# Mutations in a minibinder against an LprI-like domain protein

The target is the lysozyme inhibitor LprI-like N-terminal domain-containing protein from Catenovulum maritimum.

Target sequence: MSIPAYADYSHPDTAKLIAECKTSTQTETQYSICLDETMKRVERDLKAWIYQTQEKLELIAEKTGNESGLYEYKKANSFYQKFIESQCRSVFFENQTKGDAANQFRICKIDKTLERIKQLKTEKS

Starting binder sequence: DDEDDDDLSEEEEELQRLFEIQMELSDEAHAVFAGNDDPEENKKKLMKIILKYRSADLSPEGRQQIYDMGEAIWENFQ

Predicted starting complex, target first:
Amino acid sequence: MSIPAYADYSHPDTAKLIAECKTSTQTETQYSICLDETMKRVERDLKAWIYQTQEKLELIAEKTGNESGLYEYKKANSFYQKFIESQCRSVFFENQTKGDAANQFRICKIDKTLERIKQLKTEKS
Amino acid sequence: DDEDDDDLSEEEEELQRLFEIQMELSDEAHAVFAGNDDPEENKKKLMKIILKYRSADLSPEGRQQIYDMGEAIWENFQ
Repeated sequence: MSIPAYADYSHPDTAKLIAECKTSTQTETQYSICLDETMKRVERDLKAWIYQTQEKLELIAEKTGNESGLYEYKKANSFYQKFIESQCRSVFFENQTKGDAANQFRICKIDKTLERIKQLKTEKS
Repeated sequence: DDEDDDDLSEEEEELQRLFEIQMELSDEAHAVFAGNDDPEENKKKLMKIILKYRSADLSPEGRQQIYDMGEAIWENFQ
């Protein structure tokens, strides 16, 4: 059993998640499904972190009558999600003829989403 | 207050459908070339995959992009 060579990902857990998909599956199709499920799970994790802060901002808006903080937080996260999506689609199209472009997109999305979660956790402390 | 058009327009919806098909084409082509070394068999399989998208809910320009991607994949594996 071999572990993939270390890659220079933005987040330290990305290589581990990719290796888990490689070691737990036997076909390229199963591997791609594993990456897709991992990407969706990490995206749900990010939404959960954002929601916790939005709940706090909703309480502030109720107490003060001012929704500006909530509005700008929602807007910033929406722009950040669009940025990640476009960045990773650029990776897809750079690789579109090499036979693993879809997986490179999924890996990019996993990596960048984990990095965003880390950033949000650091900003809260 | 001037930019609350984050809902997808019809053009953006087509681009999303196009991208989803490109992702599928990439996965399907990868499976074809990973499992077989015969160029003529691989070409036939790739053509069948591409042809199933001729009825996709895309503009003629969008469908042409699918055909072009399929041709580029074939050329890369020769």

All structures and binding effects described here are inferred by computation, not observed in experiments.

## Helix 1 of the binder

Following F19R, the first step, the predicted complex is far less stable than that of the starting design. The binder's F19 lies against the target's R89, F92, F93 and F105, a largely aromatic patch well suited to a phenyl ring. With arginine there, no reliable binding arrangement emerges. Losing the ring and bringing a positive charge near the target's R89 are both plausible causes. F19 is retained.

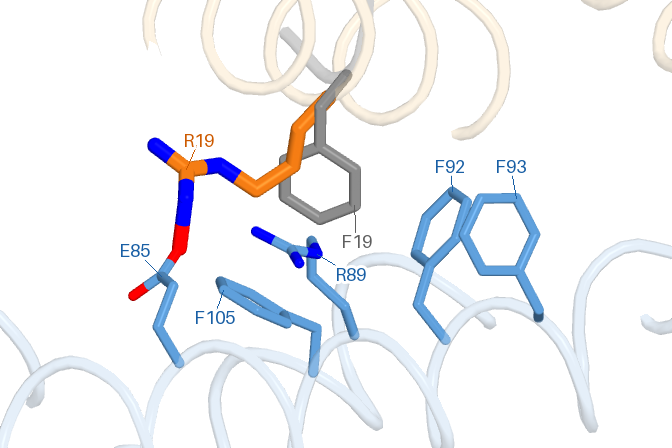
F19R near target E85, R89, F92, F93 and F105, with the old side chain in gray, the new one in orange and target residues in blue. The close-ups each come from a single predicted structure, whose polar contacts are dashed; the text goes by what most predictions agree on, which may be fewer bonds.

Bearing Q16N+H30M+A34D, the binder is predicted to bind more strongly than the starting design. The shorter N16 keeps the hydrogen bond that glutamine makes to the target's R89. M30 gives up histidine's hydrogen bonds to the target's E28 and G99 backbone, but still touches both residues and also reaches D100. Position 34, previously out of contact, now meets the target's E28, despite the repulsion expected between acidic side chains. The flexible methionine may fit this surface better, although no mutation can be credited separately. This variant becomes the current lead.

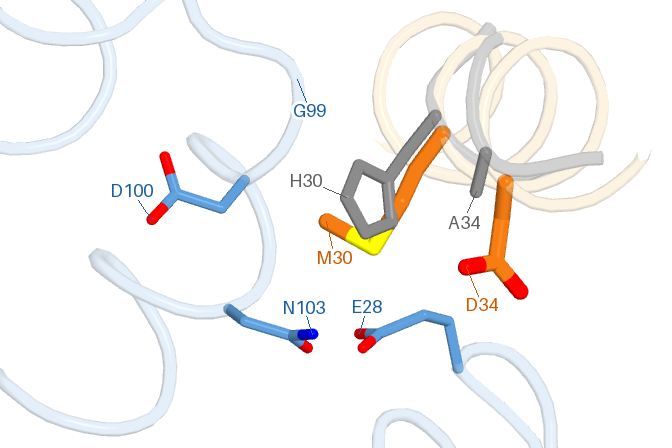
H30M and A34D, shown with target E28, G99, D100 and N103.

What S26N+N36S does to predicted binding, relative to the current lead, is improve it. The binder's S26 touches the target's F92 and hydrogen-bonds to the A102 backbone. Asparagine preserves these interactions, adds contact with A101 and A102, and forms a hydrogen bond to the K98 backbone. Its longer amide, both donor and acceptor, suits a stretch of accessible main chain. On binder helix 3, F77 gains contact with the target's T97, while M69 leaves F92 and N76 loses its bond to the T97 backbone. Loop position 36 stays clear of the target, so N26 is the likelier contributor, though it is not tested alone. Both mutations are carried forward.

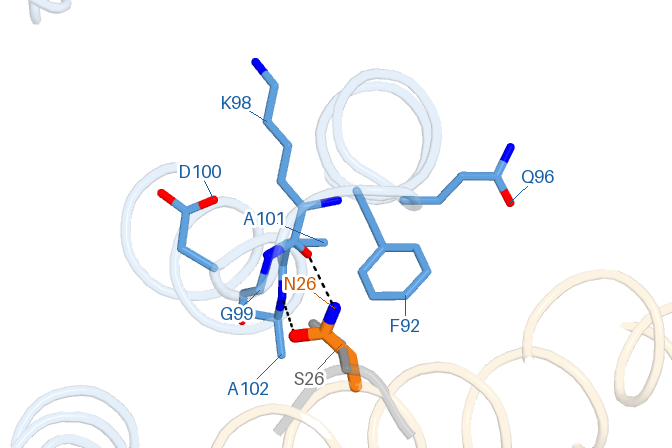
S26N, shown with target F92, Q96, K98, G99, D100, A101 and A102.

The next step is F33I, and predicted affinity worsens. Neither side chain at this binder position makes lasting contact with the target. Helix 3 nevertheless rearranges its contacts: M69 returns to the target's F92, N76 regains its bond to the T97 backbone, and F77 leaves T97. These exchanges do not clearly explain the result, although F33 may help hold the binder's own helices in place. The lead keeps phenylalanine.

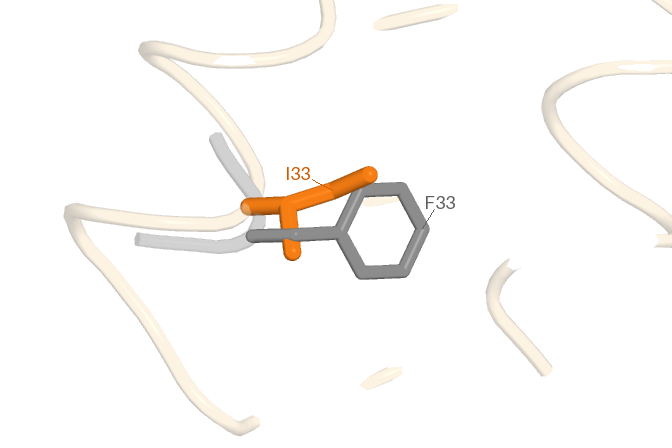
F33I, with no target residue close enough to be drawn.

The predicted effect of Q22F+D27N on binding, judged against the current lead, is a reduction. The binder's Q22 touches the target's F92 and F93, whereas F22 reaches only F92. Neutralizing D27 turns its salt bridge with the target's R106 into a hydrogen bond. The binder also shifts on the target: its L15 meets F93 and M30 meets S32, while N26 bonds to R106 and lets go of F92, A101 and the K98 backbone. Crowding by the new ring, the lost charge pair or both could be responsible. Neither mutation is kept.

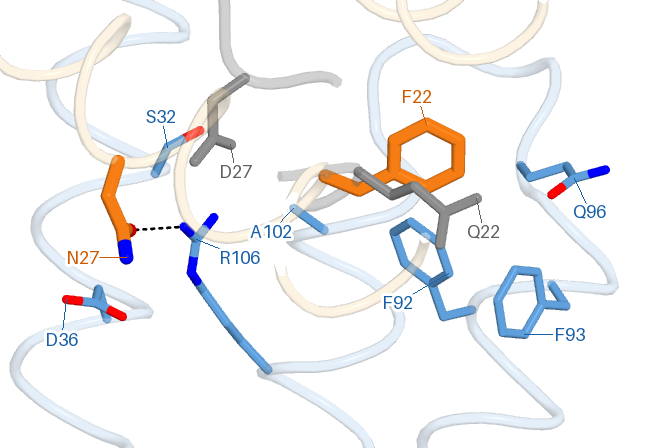
Q22F and D27N, shown with target S32, D36, F92, F93, Q96, A102 and R106.

## Around the target's F92 and Q96–D100 loop

Following N76L, the modelled complex is less stable than that of the current lead. N76, on binder helix 3, rests against the target's T97, and leucine extends this contact to K98. However, the binder's F77 loses both T97 and K98, and N26 switches its hydrogen bond from the K98 backbone to that of G99. Leucine may displace its neighbor, and it lacks an amide to pair with this polar loop. N76 stays.

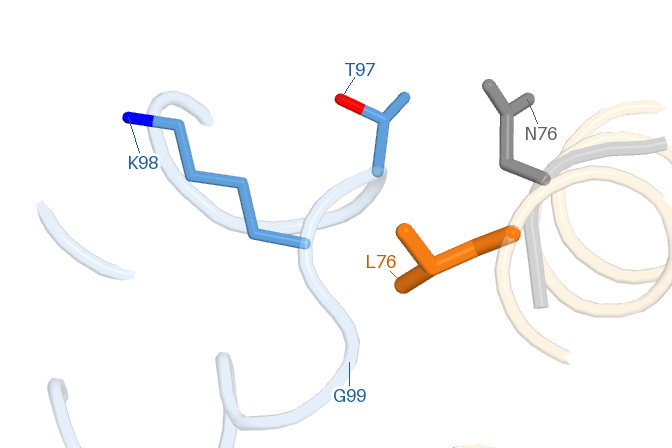
N76L, shown with target T97, K98 and G99.

With Q22A, the binder is expected to bind the target more strongly than the current lead does. Alanine keeps the contact with the target's F92 and gives up F93. Farther along helix 1, the binder's D34 gains hydrogen bonds to the target's T29 side chain and to the backbone of E28 and T29, while F77 loses touch with T97 and K98. A small, helix-favoring residue may let helix 1 settle more closely, which would also fit the poorer result of the variant containing bulky F22. Q22A joins the lead.

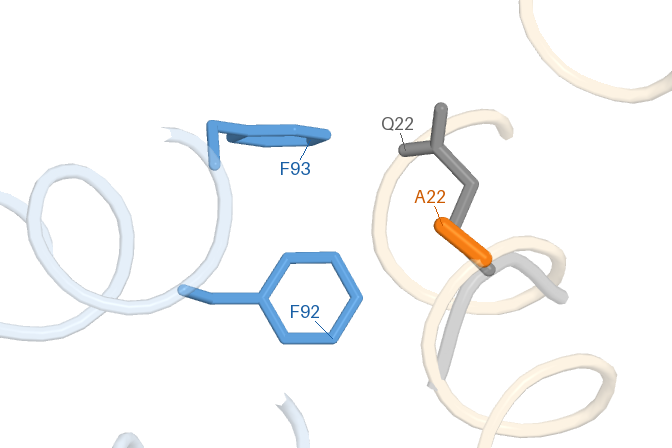
Q22A, shown with target F92 and F93.

M23L+A56L sharply reduces predicted binding relative to the current lead. The binder's M23 sits among the target's F92, A102 and F105, and leucine touches the same residues. Loop position 56 is off the interface before and after. The binder's N26 loses a hydrogen bond to the A101 backbone that is present in the lead, and M30 loses G99 and D100, although N76 and F77 gain contact with the target's T97 and K98, respectively. Branched leucine may seat helix 1 less well than flexible methionine, but an effect of A56L cannot be excluded. The lead is unchanged.

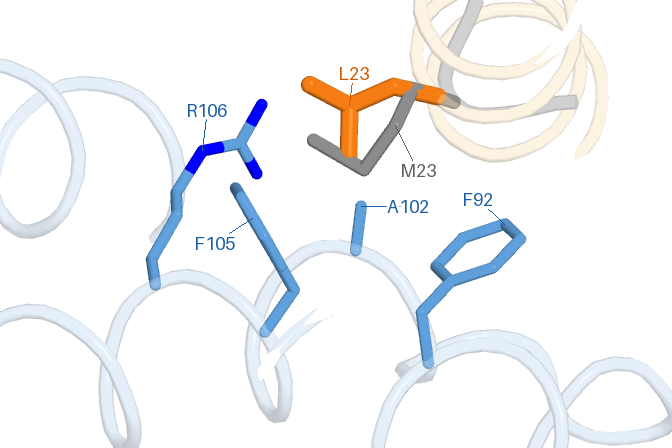
M23L, shown with target F92, A102, F105 and R106.

The next step is M23L+L58K+I66L, and predicted affinity is much worse than the lead's. This time L23 touches the target's F92 and A102 but misses F105. The binder's N26 loses its backbone bonds to K98 and A101 and makes one to G99, while M30 again loses D100. Binder positions 58 and 66 do not engage the target, though they could affect the fold. Large losses in both variants containing M23L point toward that mutation, without isolating it. None of the three is adopted.

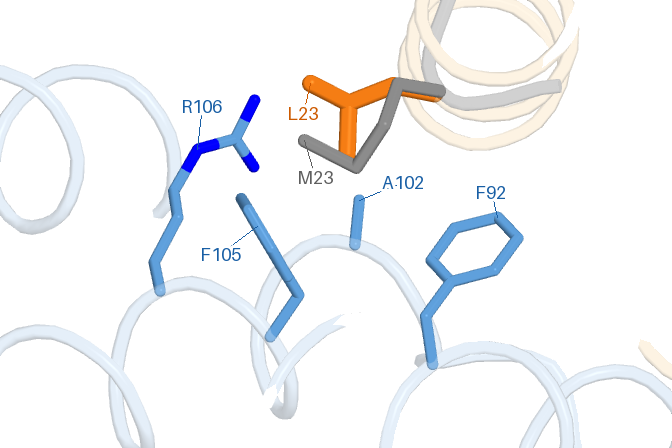
M23L, shown with target F92, A102, F105 and R106.

Judged against the current lead, the computed effect of N26Y+I73A is a reduction in binding. Tyrosine still touches the target's F92 and A101, but trades asparagine's hydrogen bonds to the K98, A101 and A102 backbone for a bond to the Q96 backbone. On helix 3, shortening I73 removes its contact with the target's T97. The binder's M30 also loses G99 and D100, while M69 gains F93. The ring is probably a poor substitute for a compact amide here, but the smaller residue at 73 may contribute too. N26 and I73 remain.

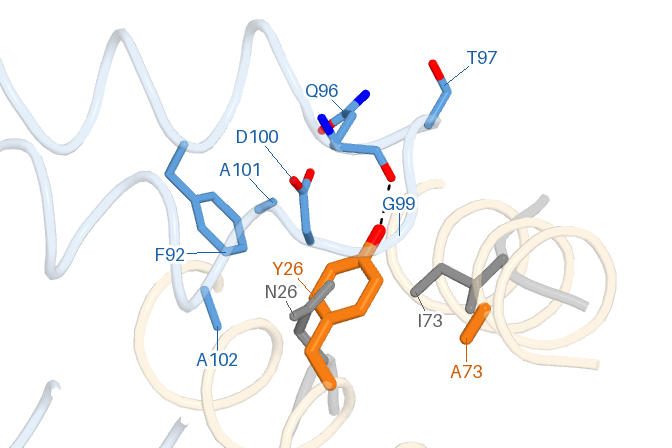
N26Y and I73A, shown with target F92, Q96, T97, G99, D100, A101 and A102.

## The target's F93 and the binder's periphery

Following E75D, the complex is predicted to be about as stable as that of the current lead. This helix 3 position has no persistent contact with the target in either form. Shortening the side chain while keeping its charge leaves the interface as it was, and the lead retains E75.

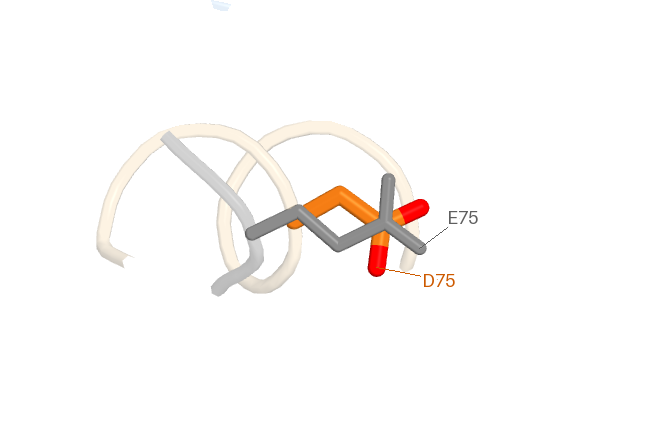
E75D, with no target residue close enough to be drawn.

Bearing L18S, the binder is predicted to bind far less strongly than the current lead. In the lead, L18 on helix 1 covers the target's F93, a contact that the small, polar serine cannot maintain. More distant interactions also disappear: binder Q65 loses its hydrogen bond to the target's Q96, I73 leaves T97, and M30 leaves D100. This single mutation suggests that a hydrophobic side chain against F93 helps position both contacting helices. L18 is kept.

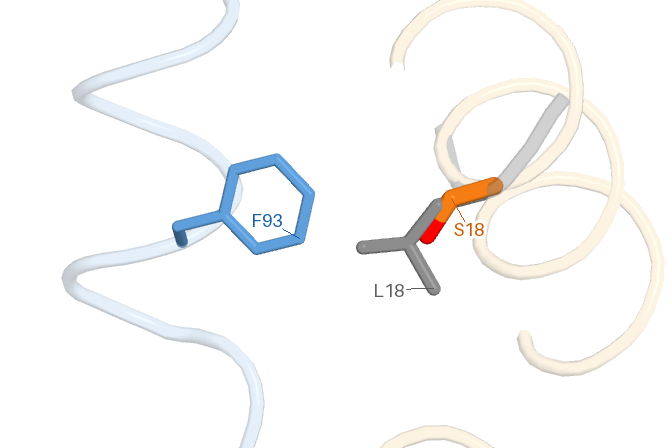
L18S, shown with target F93.

What D5Q+L18R+F19Y does to predicted binding, relative to the current lead, is reduce it greatly. Arginine at binder position 18 loses the target's F93, and Q65 again loses its bond to Q96. Y19 keeps phenylalanine's contacts with the target's R89, F92, F93 and F105, and position 5 lies in a loop away from the interface. The resemblance to L18S makes L18R the likeliest cause, although a cost from the tyrosine hydroxyl remains possible. These mutations are not carried forward.

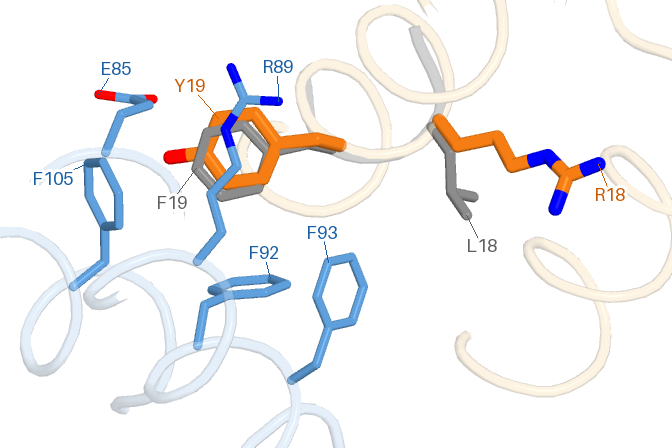
F19Y and L18R, shown with target E85, R89, F92, F93 and F105.

Next comes L18F+M69L, with predicted affinity roughly maintained. F18 preserves the contact with the target's F93, consistent with a need for hydrophobic bulk that either leucine or phenylalanine can meet. On helix 3, L69 touches the target's Q96, as methionine does in the lead, and adds T97. The binder's M30 loses D100, and D34 loses its hydrogen bonds to T29. Gains and losses may cancel, and the current lead stands.

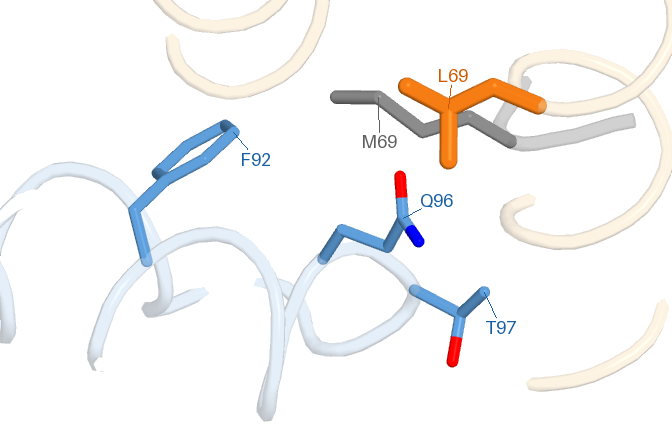
M69L, shown with target F92, Q96 and T97.

The effect of W74F on modelled binding, judged against the current lead, is essentially neutral. Neither aromatic residue at this helix 3 position engages the target, and the contacts elsewhere are unchanged. The smaller ring appears tolerated but offers no advantage, so W74 stays.

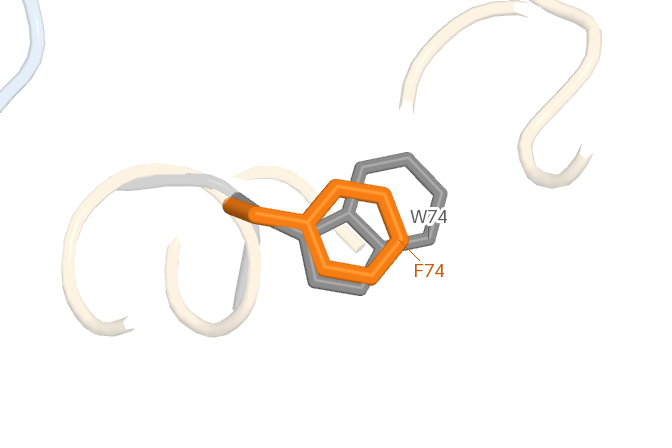
W74F, with no target residue close enough to be drawn.

Following S59E, the computed stability of the complex is about the same as the lead's. Position 59 lies in a binder loop and remains out of contact with the target. The binder's D34 picks up a contact with the target's T27, without an appreciable benefit. The mutation is not adopted.

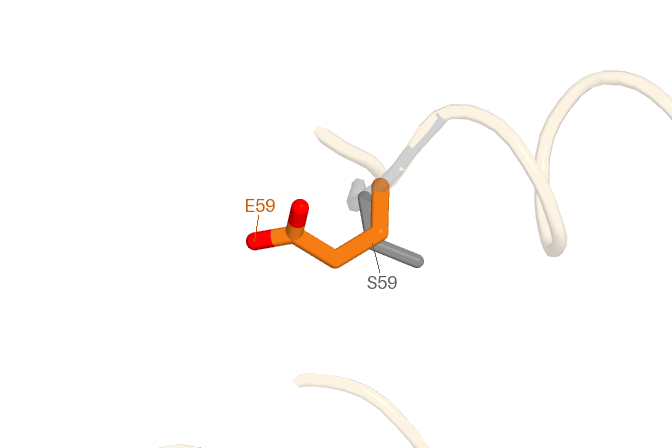
S59E, with no target residue close enough to be drawn.

## The interface as a whole

The best design is the lead established by Q22A, carrying Q16N+Q22A+S26N+H30M+A34D+N36S. It is predicted to bind far better than the starting design, and its interface is modelled with confidence.

Final binder sequence: DDEDDDDLSEEEEELNRLFEIAMELNDEAMAVFDGSDDPEENKKKLMKIILKYRSADLSPEGRQQIYDMGEAIWENFQ

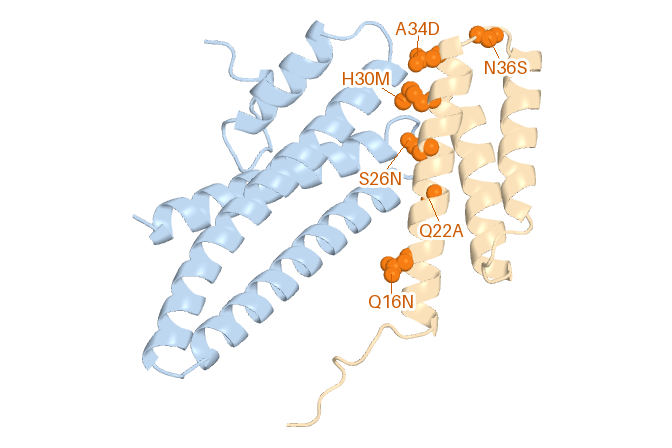
The whole final complex, with the target in pale blue, the binder in pale orange and side chains that differ from the start as orange spheres.

The predictions favor a hydrophobic face on binder helix 1 against the target's F92, F93 and F105. They call for leucine or phenylalanine at 18, phenylalanine at 19 and probably methionine at 23, with a small alanine at 22. They disfavor serine at 18 and arginine at 19 most clearly, and arginine at 18 and leucine at 23 on evidence from combined mutations.

Around this core, the favored design places N16 against the target's R89, N26 along the backbone of K98, A101 and A102, and the negative charge of D27 against R106. Its M30 covers the target's E28, G99 and D100, and D34 hydrogen-bonds to E28 and T29. These preferences come from combined mutations, as do the cautions against aromatic rings at 22 and 26 and a neutral residue at 27.

Binder helix 3 meets the target's Q96 through Q65 and M69, and T97 through A72, I73 and N76, whose amide bonds to the backbone and is preferred to leucine. Away from the interface, the changes tried at 59, 74 and 75 make little predicted difference, but F33 is favored over isoleucine even though it does not touch the target.